# Shaping a minibinder against ribosomal protein uL13

The starting design is a helical minibinder of 92 residues, set against the large ribosomal subunit protein uL13 from Thermoprotei.

Target sequence: MSEERVIVNGENQILGRMCSMVIRYLKEGKKVAIVNAKKIVISGDKRKVIEGYKLLFEVRTMYNPEKSGIRRPRNPQRIVKRTIRGMLPKNESGKKMLKMVKVYNDIPPYLQSEKMISFPEANNSRLKGYYVYLSEVAKEMGWRHA

Starting binder sequence: GPSLKERIKRMIRVMVRIAKRFAKKGLSSAKEFLETVKKKVEEKGLDNFTKDELEELFKQFLDFVKEYLGGFDFDPFIDDLKDLFDDFLHHH

Predicted complex (target, then binder):
């Protein structure tokens, strides 16, 4: 019997809420795969959400100008991974838990037949206001999914 | 690597640049932040800001960013900014 793994379908899951639930599994010592990251949602006005993510990037590049010369695609997978990193302890335990998370923009072939869960508490049906898909945010940040 | 004073100055310059953009959009709290920084620079010079003064400015900065951007999903974003601030003060 291999170590237990949880596969989370990110489709229509609210980013912050879903990541908080994933943290619970990581603290139990479980590995987590998050699929359909491009279809995860962020609550809020689209323009303000995108402006917020552009602000975060701007702070990072201006704070560390030497690292600003290294461009990395800002895709939905990386946005989710960074969100989880921000919720974990900044120590060796947190680093180990972060390595236990794999995030995929789509569903990789080797996971197609696996059972998947989603969190009712994080479903976008709970939103009364505006929301935006993570793929839309990433495209505004320069993501090209071709 | 850069001294603590140089890191403090860089962080202040980053916050001022962002605050100017929000002030142009009409956010009065960003204008208040800019006035606070301007007065402190006029009184003591940018080289003489302490770590405690930077922390107070950073709290004001987070307040107006959160006011403008708002929303449930921005809590991890705010945590990410705090991480950058902590890395900045740790040095290296």
């Amino acid at each position: 019997m291999s170590e237990e793994r949880v596969i989370v379908n990110g489709e229509n899951q609210i980013l912050g809420r879903m990541c908080s639930m994933v943290i619970r599994y990581l603290k139990e010592g479980k590995k987590v795969a998050i699929v359909n990251a491009k279809k995860i949602v962020i609550s809020g006005d689209k323009r303000k959400v995108i402006e917020g993510y552009k602000l975060l990037f701007e702070v990072r590049t201006m704070y560390n100008p030497e690292k600003s010369g290294i461009r990395r695609p800002r895709n939905p997978q990386r946005i989710v991974k960074r969100t989880i990193r921000g919720m974990l302890p900044k120590n060796e335990s947190g680093k180990k838990m972060l390595k236990m998370v794999k995030v995929y923009n789509d569903i990789p072939p080797y996971l197609q037949s696996e059972k998947m869960i989603s969190f009712p508490e994080a479903n976008n049906s709970r939103l009364k206001g505006y929301y935006v898909y993570l793929s839309e945010v990433a495209k505004e940040m320069g993501w090209r999914h071709a | 690597g850069p001294s603590l004073k140089e890191r403090i100055k860089r962080m202040i310059r980053v916050m001022v640049r962002i605050a100017k953009r929000f002030a142009k959009k009409g956010l009065s709290s960003a204008k208040e932040f800019l006035e606070t920084v301007k007065k402190k620079v006029e009184e003591k010079g940018l080289d003489n800001f302490t770590k405690d003064e930077l922390e107070e400015l950073f709290k004001q900065f987070l307040d107006f960013v959160k006011e403008y951007l708002g929303g449930f999903d921005f809590d991890p974003f705010i945590d990410d900014l705090k991480d950058l601030f902590d890395d900045f003060l740790h040095h290296h």

Binder helices 1, 3 and 4 sit against the target's helical stretch from Lys48 to Tyr63. Nonpolar side chains cover the target's Leu55, Leu56 and Val59, while salt bridges reach its Glu51, Glu58, Arg60 and Lys90.

All structures and binding outcomes here come from computational prediction, and none is measured. Each round changes the parent, meaning the best binder so far.

## Round 1

Problem: Suppose the changes Arg17 to Leu and Phe77 to Tyr are present. Is the binder predicted to become poorer?

Solution: No, it is about as good as before. In helix 1, Leu17 packs against target Met62, which the arginine only grazes. In helix 4, Tyr77 hydrogen-bonds to the backbone of target Gly52 and trades Leu55 for Tyr53. These gains and losses may cancel.

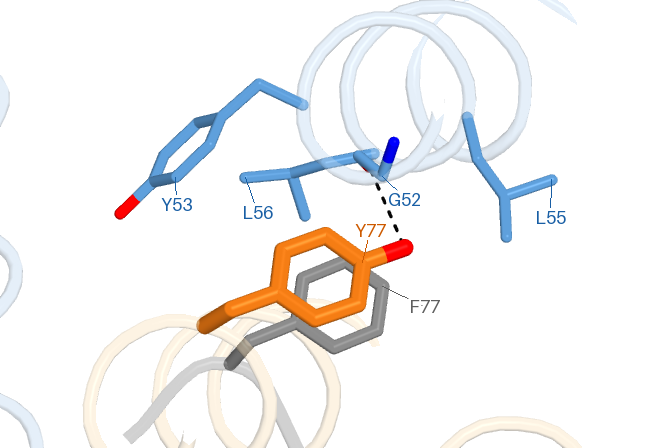
Phe77 to Tyr beside target Gly52, Tyr53, Leu55 and Leu56, with the old side chain gray, the new one orange and the target blue. These views use one predicted model apiece and draw its polar contacts as dashes; the description keeps to bonds found in a majority of the models.

## Round 2

Problem: What affinity shift is expected from Ile18 to Tyr with Asp79 to Glu?

Solution: None to speak of. Tyr18, in helix 1, keeps target Leu55 and hydrogen-bonds to Glu58, but binder Arg21 loses its salt bridge to that glutamate, so one polar partner may simply replace another. Either acid at position 79, in helix 4, only brushes target Gly86.

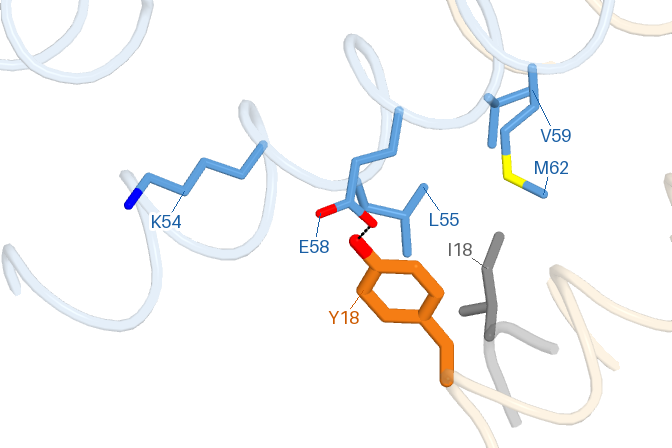
Ile18 to Tyr near target Leu55, Glu58 and Val59.

## Round 3

Problem: Do Asp73 to His and Phe74 to Leu enhance predicted binding?

Solution: No, it is essentially unaltered. Both helix 4 residues are peripheral in this parent, which probably explains the tolerance. His73 grazes target Arg17 instead of the area around Gly16 and Ser43, and Leu74 gives up faint contact with target Lys48 and Val49.

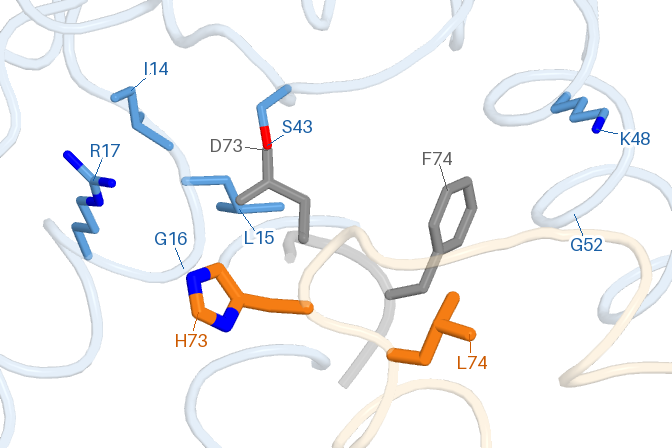
Asp73 to His and Phe74 to Leu near target Arg17, Ser43 and Lys48.

## Round 4

Problem: Suppose Leu81 to Phe is present. Is a poorer binder expected?

Solution: No, a comparable one. This helix 4 position rests on target Leu56 and Val59, and the ring also reaches Leu55. Leucine apparently covers this nonpolar patch well enough already.

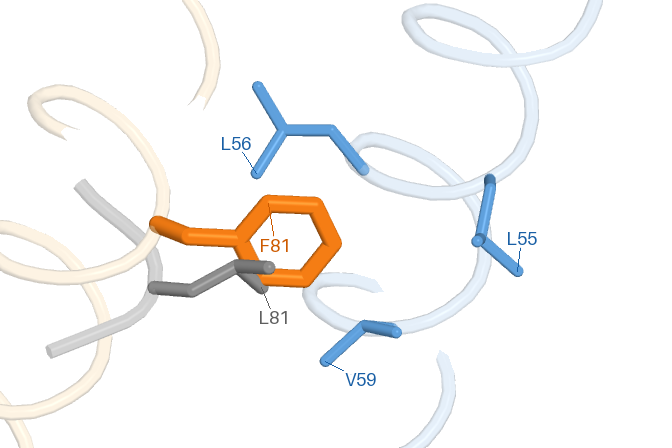
Leu81 to Phe with target Leu55, Leu56 and Val59.

## Round 5

Problem: What is the expected effect on affinity of Asp79 to Val with Leu81 to Ile?

Solution: Very little. Val79 skims target Gly86 just as the aspartate does, while Ile81 keeps Leu56 and lets go of Val59. Position 81 seems to accept several nonpolar shapes.

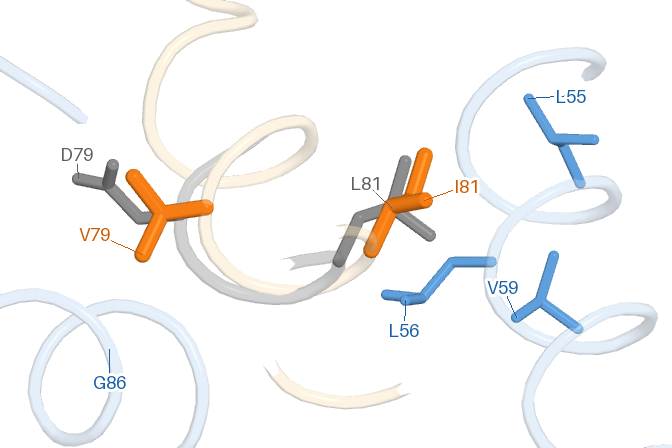
Leu81 to Ile and Asp79 to Val with target Leu56, Val59 and Gly86.

## Round 6

Problem: Does Arg21 to Tyr enhance modelled binding?

Solution: No, it reduces it. The helix 1 arginine forms a salt bridge with target Glu58, which tyrosine cannot do. Yet that bridge also disappears in round 2 at no clear cost, so the bulky ring may be the trouble. The variant's placement is too uncertain to tell.

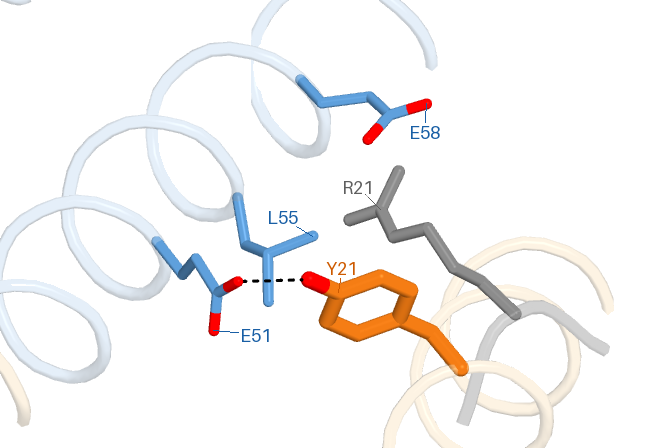
Arg21 to Tyr near target Glu51, Leu55 and Glu58.

## Round 7

Problem: Suppose Lys25 to Leu and Asp80 to Ala are present. Does predicted binding suffer?

Solution: Yes, it does. In the parent, Lys25 of helix 1 pairs with target Glu51, and Asp80 of helix 4 pairs with Arg60 while touching Leu56. Neither replacement can make polar side-chain contacts, a plausible cause, but the variant has no reliable placement and either change could be responsible.

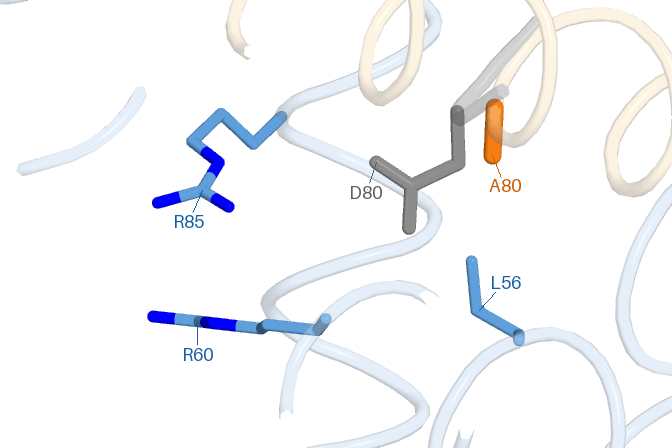
Asp80 to Ala near target Leu56, Arg60 and Arg85.

## Round 8

Problem: What affinity shift is predicted for Leu81 to Lys with Phe88 to Met?

Solution: A decrease. The first change puts a charge where helix 4 meets target Leu56 and Val59, and the second removes the ring lying against target Tyr63. Burying lysine is usually costly, though the changes come together and the resulting complex is poorly defined.

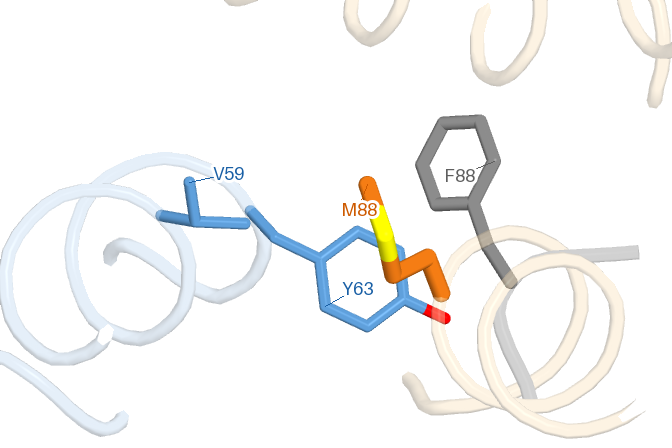
Phe88 to Met near target Val59 and Tyr63, with the variant laid onto the parent's pose.

## Round 9

Problem: Do Arg17 to Pro and Tyr68 to Val strengthen predicted binding?

Solution: No, they weaken it. Binder Arg17 has little target contact, but proline tends to disrupt a helix. Tyr68, in helix 3, hydrogen-bonds to target Glu51 and the backbone of Lys48, and valine lacks its reach and hydroxyl. Either could matter, and no trustworthy arrangement emerges to inspect.

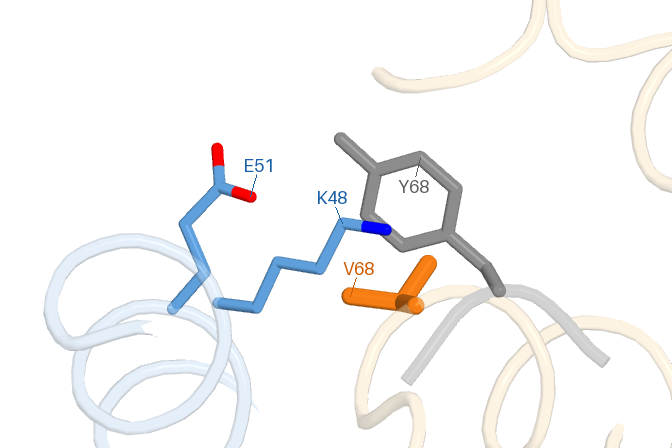
Tyr68 to Val beside target Lys48 and Glu51.

## Round 10

Problem: Suppose Leu69 to Phe and Asp80 to Gln are present. Is the binder predicted to become poorer?

Solution: No, it becomes far better, and this variant is the new parent. In the loop after helix 3, Phe69 keeps target Lys48 and Gly52 and extends to Glu51 and Leu55. Glycine has no side chain, which may leave room for a broad ring.

Gln80 gives up the salt bridge to target Arg60, keeps Leu56, packs against Arg82 and Thr83, and hydrogen-bonds to Thr83. The whole binder shifts, and its Asp87 gains a salt bridge to target Arg85. The credit cannot be divided between the changes.

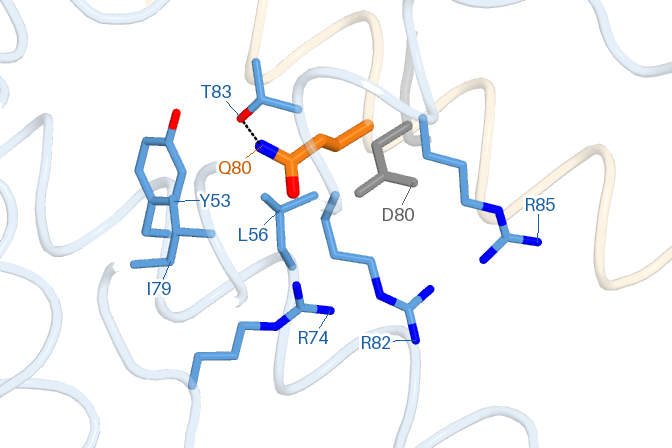
Asp80 to Gln among target Leu56, Arg82, Thr83 and Arg85.

## Round 11

Problem: What affinity shift is expected from Phe88 to Tyr?

Solution: None of note. The helix 4 ring stays against target Tyr63 but loses a backbone hydrogen bond there, along with its contact with Val59. Binder Leu81 picks up Val59, perhaps compensating.

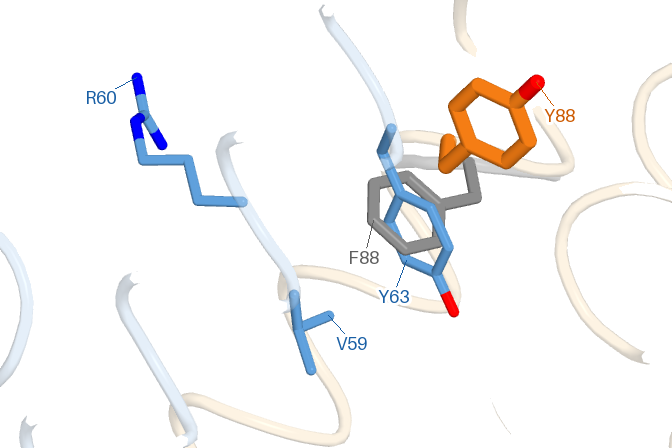
Phe88 to Tyr with target Val59, Arg60 and Tyr63.

## Round 12

Problem: Does Arg21 to Gln enhance predicted binding?

Solution: No, it stays about level. Gln21 loses the salt bridge to target Glu58 and only skims Met62. The bridge looks dispensable, which fits the idea that tyrosine's bulk is the difficulty in round 6, although the parents differ.

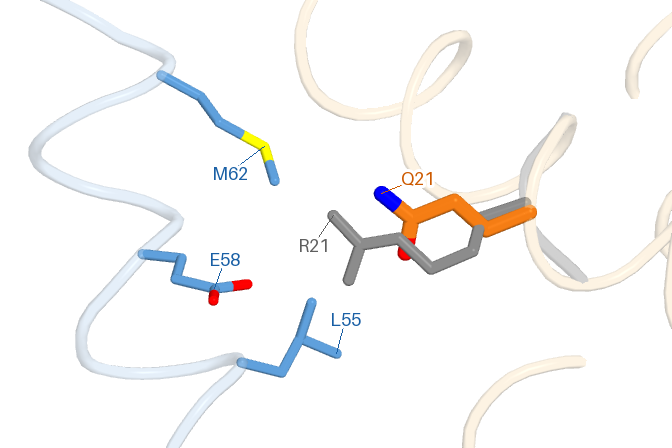
Arg21 to Gln near target Leu55, Glu58 and Met62.

## Round 13

Problem: Suppose Asp73 to Asn and Phe77 to Ile are present. Is a poorer binder expected?

Solution: No, a better one, and both changes are carried forward. Asp73 hydrogen-bonds to target Ser43 in this parent, and Asn73 bonds to that residue's backbone. Ile77 keeps target Gly52 and Tyr53 with less reach toward Leu56.

Binder Phe22 and Leu81 gain contact with target Leu55, although Gln80 loses its bond to Thr83. A smaller residue at 77 may let its neighbors settle closer, but neither change is tested alone.

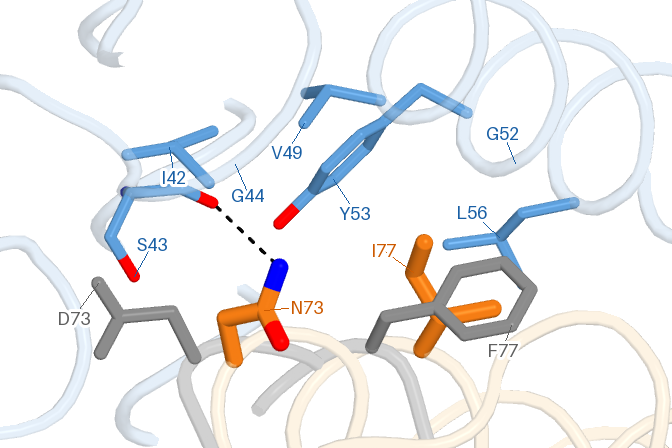
Phe77 to Ile and Asp73 to Asn with target Ser43, Gly52, Tyr53 and Leu56.

## Round 14

Problem: What is the expected effect on affinity of Met11 to Ile with Phe69 to Leu?

Solution: A decrease. Ile11, in helix 1, touches target Tyr63 as methionine does. Leu69 keeps Gly52 but loses Lys48 and Glu51, and binder Phe22 and Leu81 slip off target Leu55. Together with round 10, this suggests that the ring at 69 matters, though both rounds involve a second change.

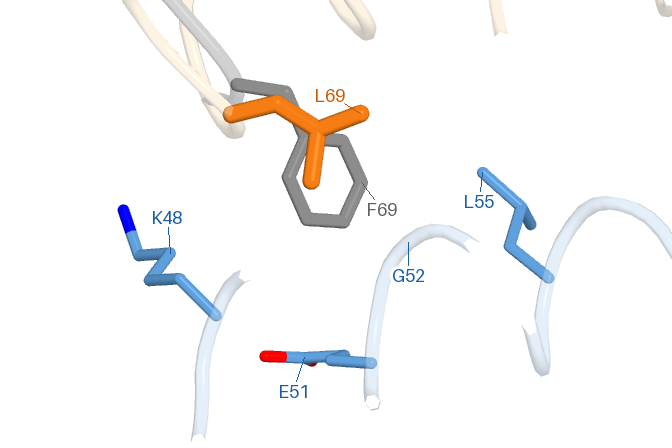
Phe69 to Leu against target Lys48, Glu51, Gly52 and Leu55.

## Round 15

Problem: Does Phe72 to Glu enhance modelled binding?

Solution: Yes, it does, and the variant becomes the parent. In helix 4, Phe72 lies against the target's Arg17, and Glu72 forms a salt bridge with it instead. With no other change involved, charge pairing is the likely reason.

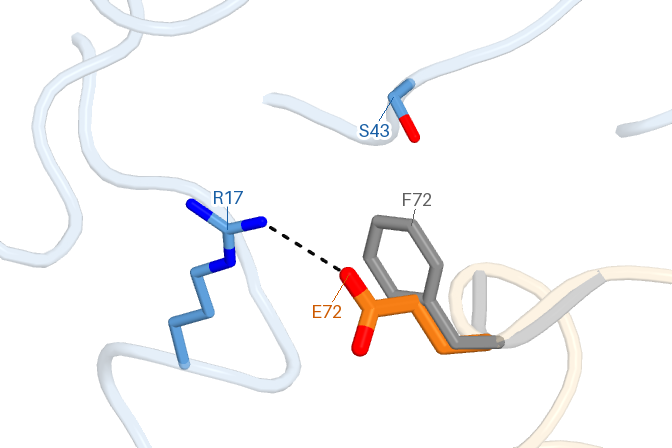
Phe72 to Glu with target Arg17 and Ser43.

## Round 16

Problem: Suppose Pro76 to Val is present. Is the binder predicted to become poorer?

Solution: Yes, it is. Both residues pack against target Thr83, and binder Gln80 even regains its hydrogen bond there, so the contacts do not explain the loss. Proline's rigidity may help shape this early part of helix 4.

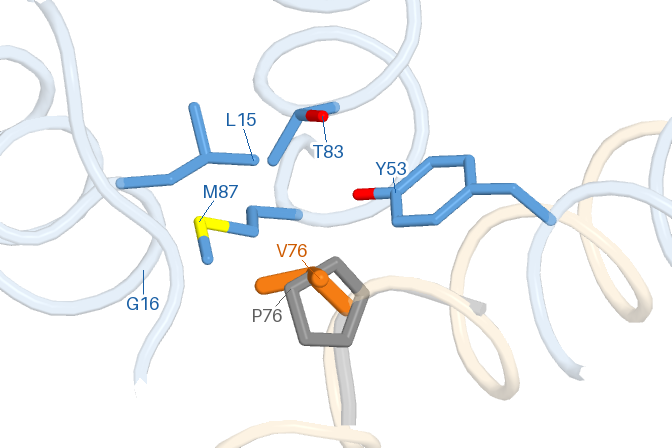
Pro76 to Val near target Leu15, Thr83 and Met87.

## Round 17

Problem: What affinity shift is predicted for Leu84 to Met?

Solution: Hardly any. This helix 4 residue stays against target Arg60 and exchanges Tyr63 for Leu56 and Val59. The flexible methionine seems to redistribute the nonpolar packing without improving it.

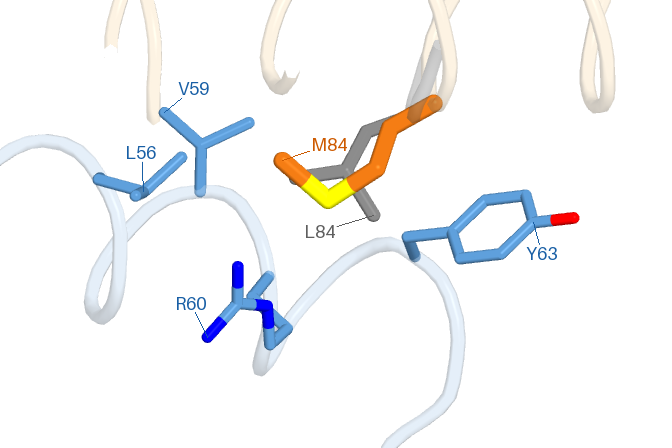
Leu84 to Met among target Leu56, Val59, Arg60 and Tyr63.

## Round 18

Problem: Do Ile77 to Trp and Phe85 to Ile enhance predicted binding?

Solution: No, they reduce it greatly. Trp77 keeps target Gly52, Tyr53 and Leu56, adds Leu55 and hydrogen-bonds to the Gly52 backbone. However, binder Arg17 loses its bridge to target Glu58, Gln80 its bond to Arg60, and Leu81 its contact with Leu55. The large ring may displace these neighbors.

Further along helix 4, Ile85 loses only a faint contact with target Tyr63, but an effect on the binder's own fold cannot be excluded.

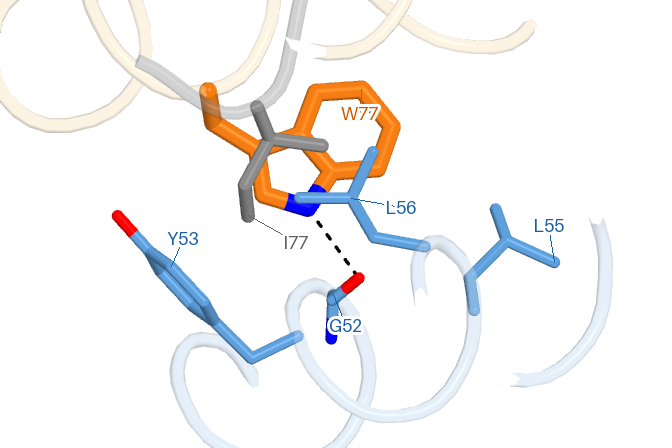
Ile77 to Trp with target Gly52, Tyr53, Leu55 and Leu56.

## The resulting design

The best design is the round 15 variant, carrying Leu69 to Phe, Phe72 to Glu, Asp73 to Asn, Phe77 to Ile and Asp80 to Gln. It is predicted to bind far better than the starting design, and its interface is modelled with confidence.

Final binder sequence: GPSLKERIKRMIRVMVRIAKRFAKKGLSSAKEFLETVKKKVEEKGLDNFTKDELEELFKQFLDFVKEYFGGENFDPIIDQLKDLFDDFLHHH

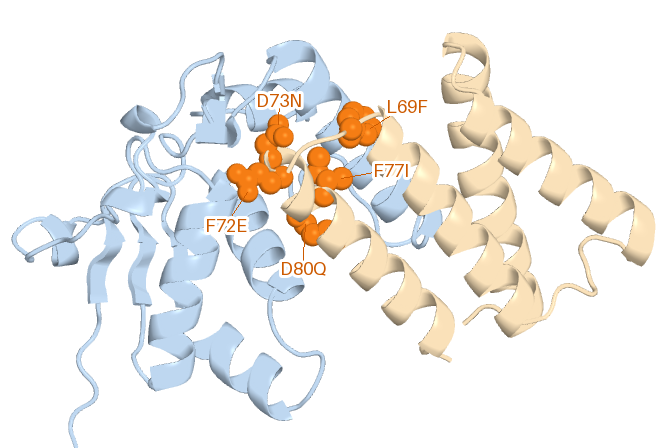
The whole final complex, with the target pale blue, the binder pale orange and the side chains that differ from the start as orange spheres.

## What does this target want from a binder?

The predictions favor a nonpolar center. Binder Val14, Ile18, Phe22, Ile77 and Leu81 cover target Gly52, Tyr53, Leu55, Leu56 and Val59, while Leu84 and Phe88 meet Tyr63. Positions 81, 84 and 88 tolerate similar side chains. Paired changes point toward an aromatic ring at 69, over target Lys48 to Gly52, and a compact nonpolar residue at 77.

Around that center, the predictions favor matched polar groups. The clearest case is glutamate at binder position 72, opposite target Arg17. The best design also sets Asn73 against target Ser43, Gln80 against Arg60, and Lys25 and Tyr68 against Glu51, though their individual contributions are untested.

They disfavor tyrosine at binder position 21 and valine in place of Pro76. On the weaker evidence of paired changes, they also argue against a charge at 81, proline at 17, tryptophan at 77, and stripping the polar groups from 25, 68 or 80. Extra contacts alone do not ensure better predicted binding, so a side chain is best judged along with what happens to its neighbors.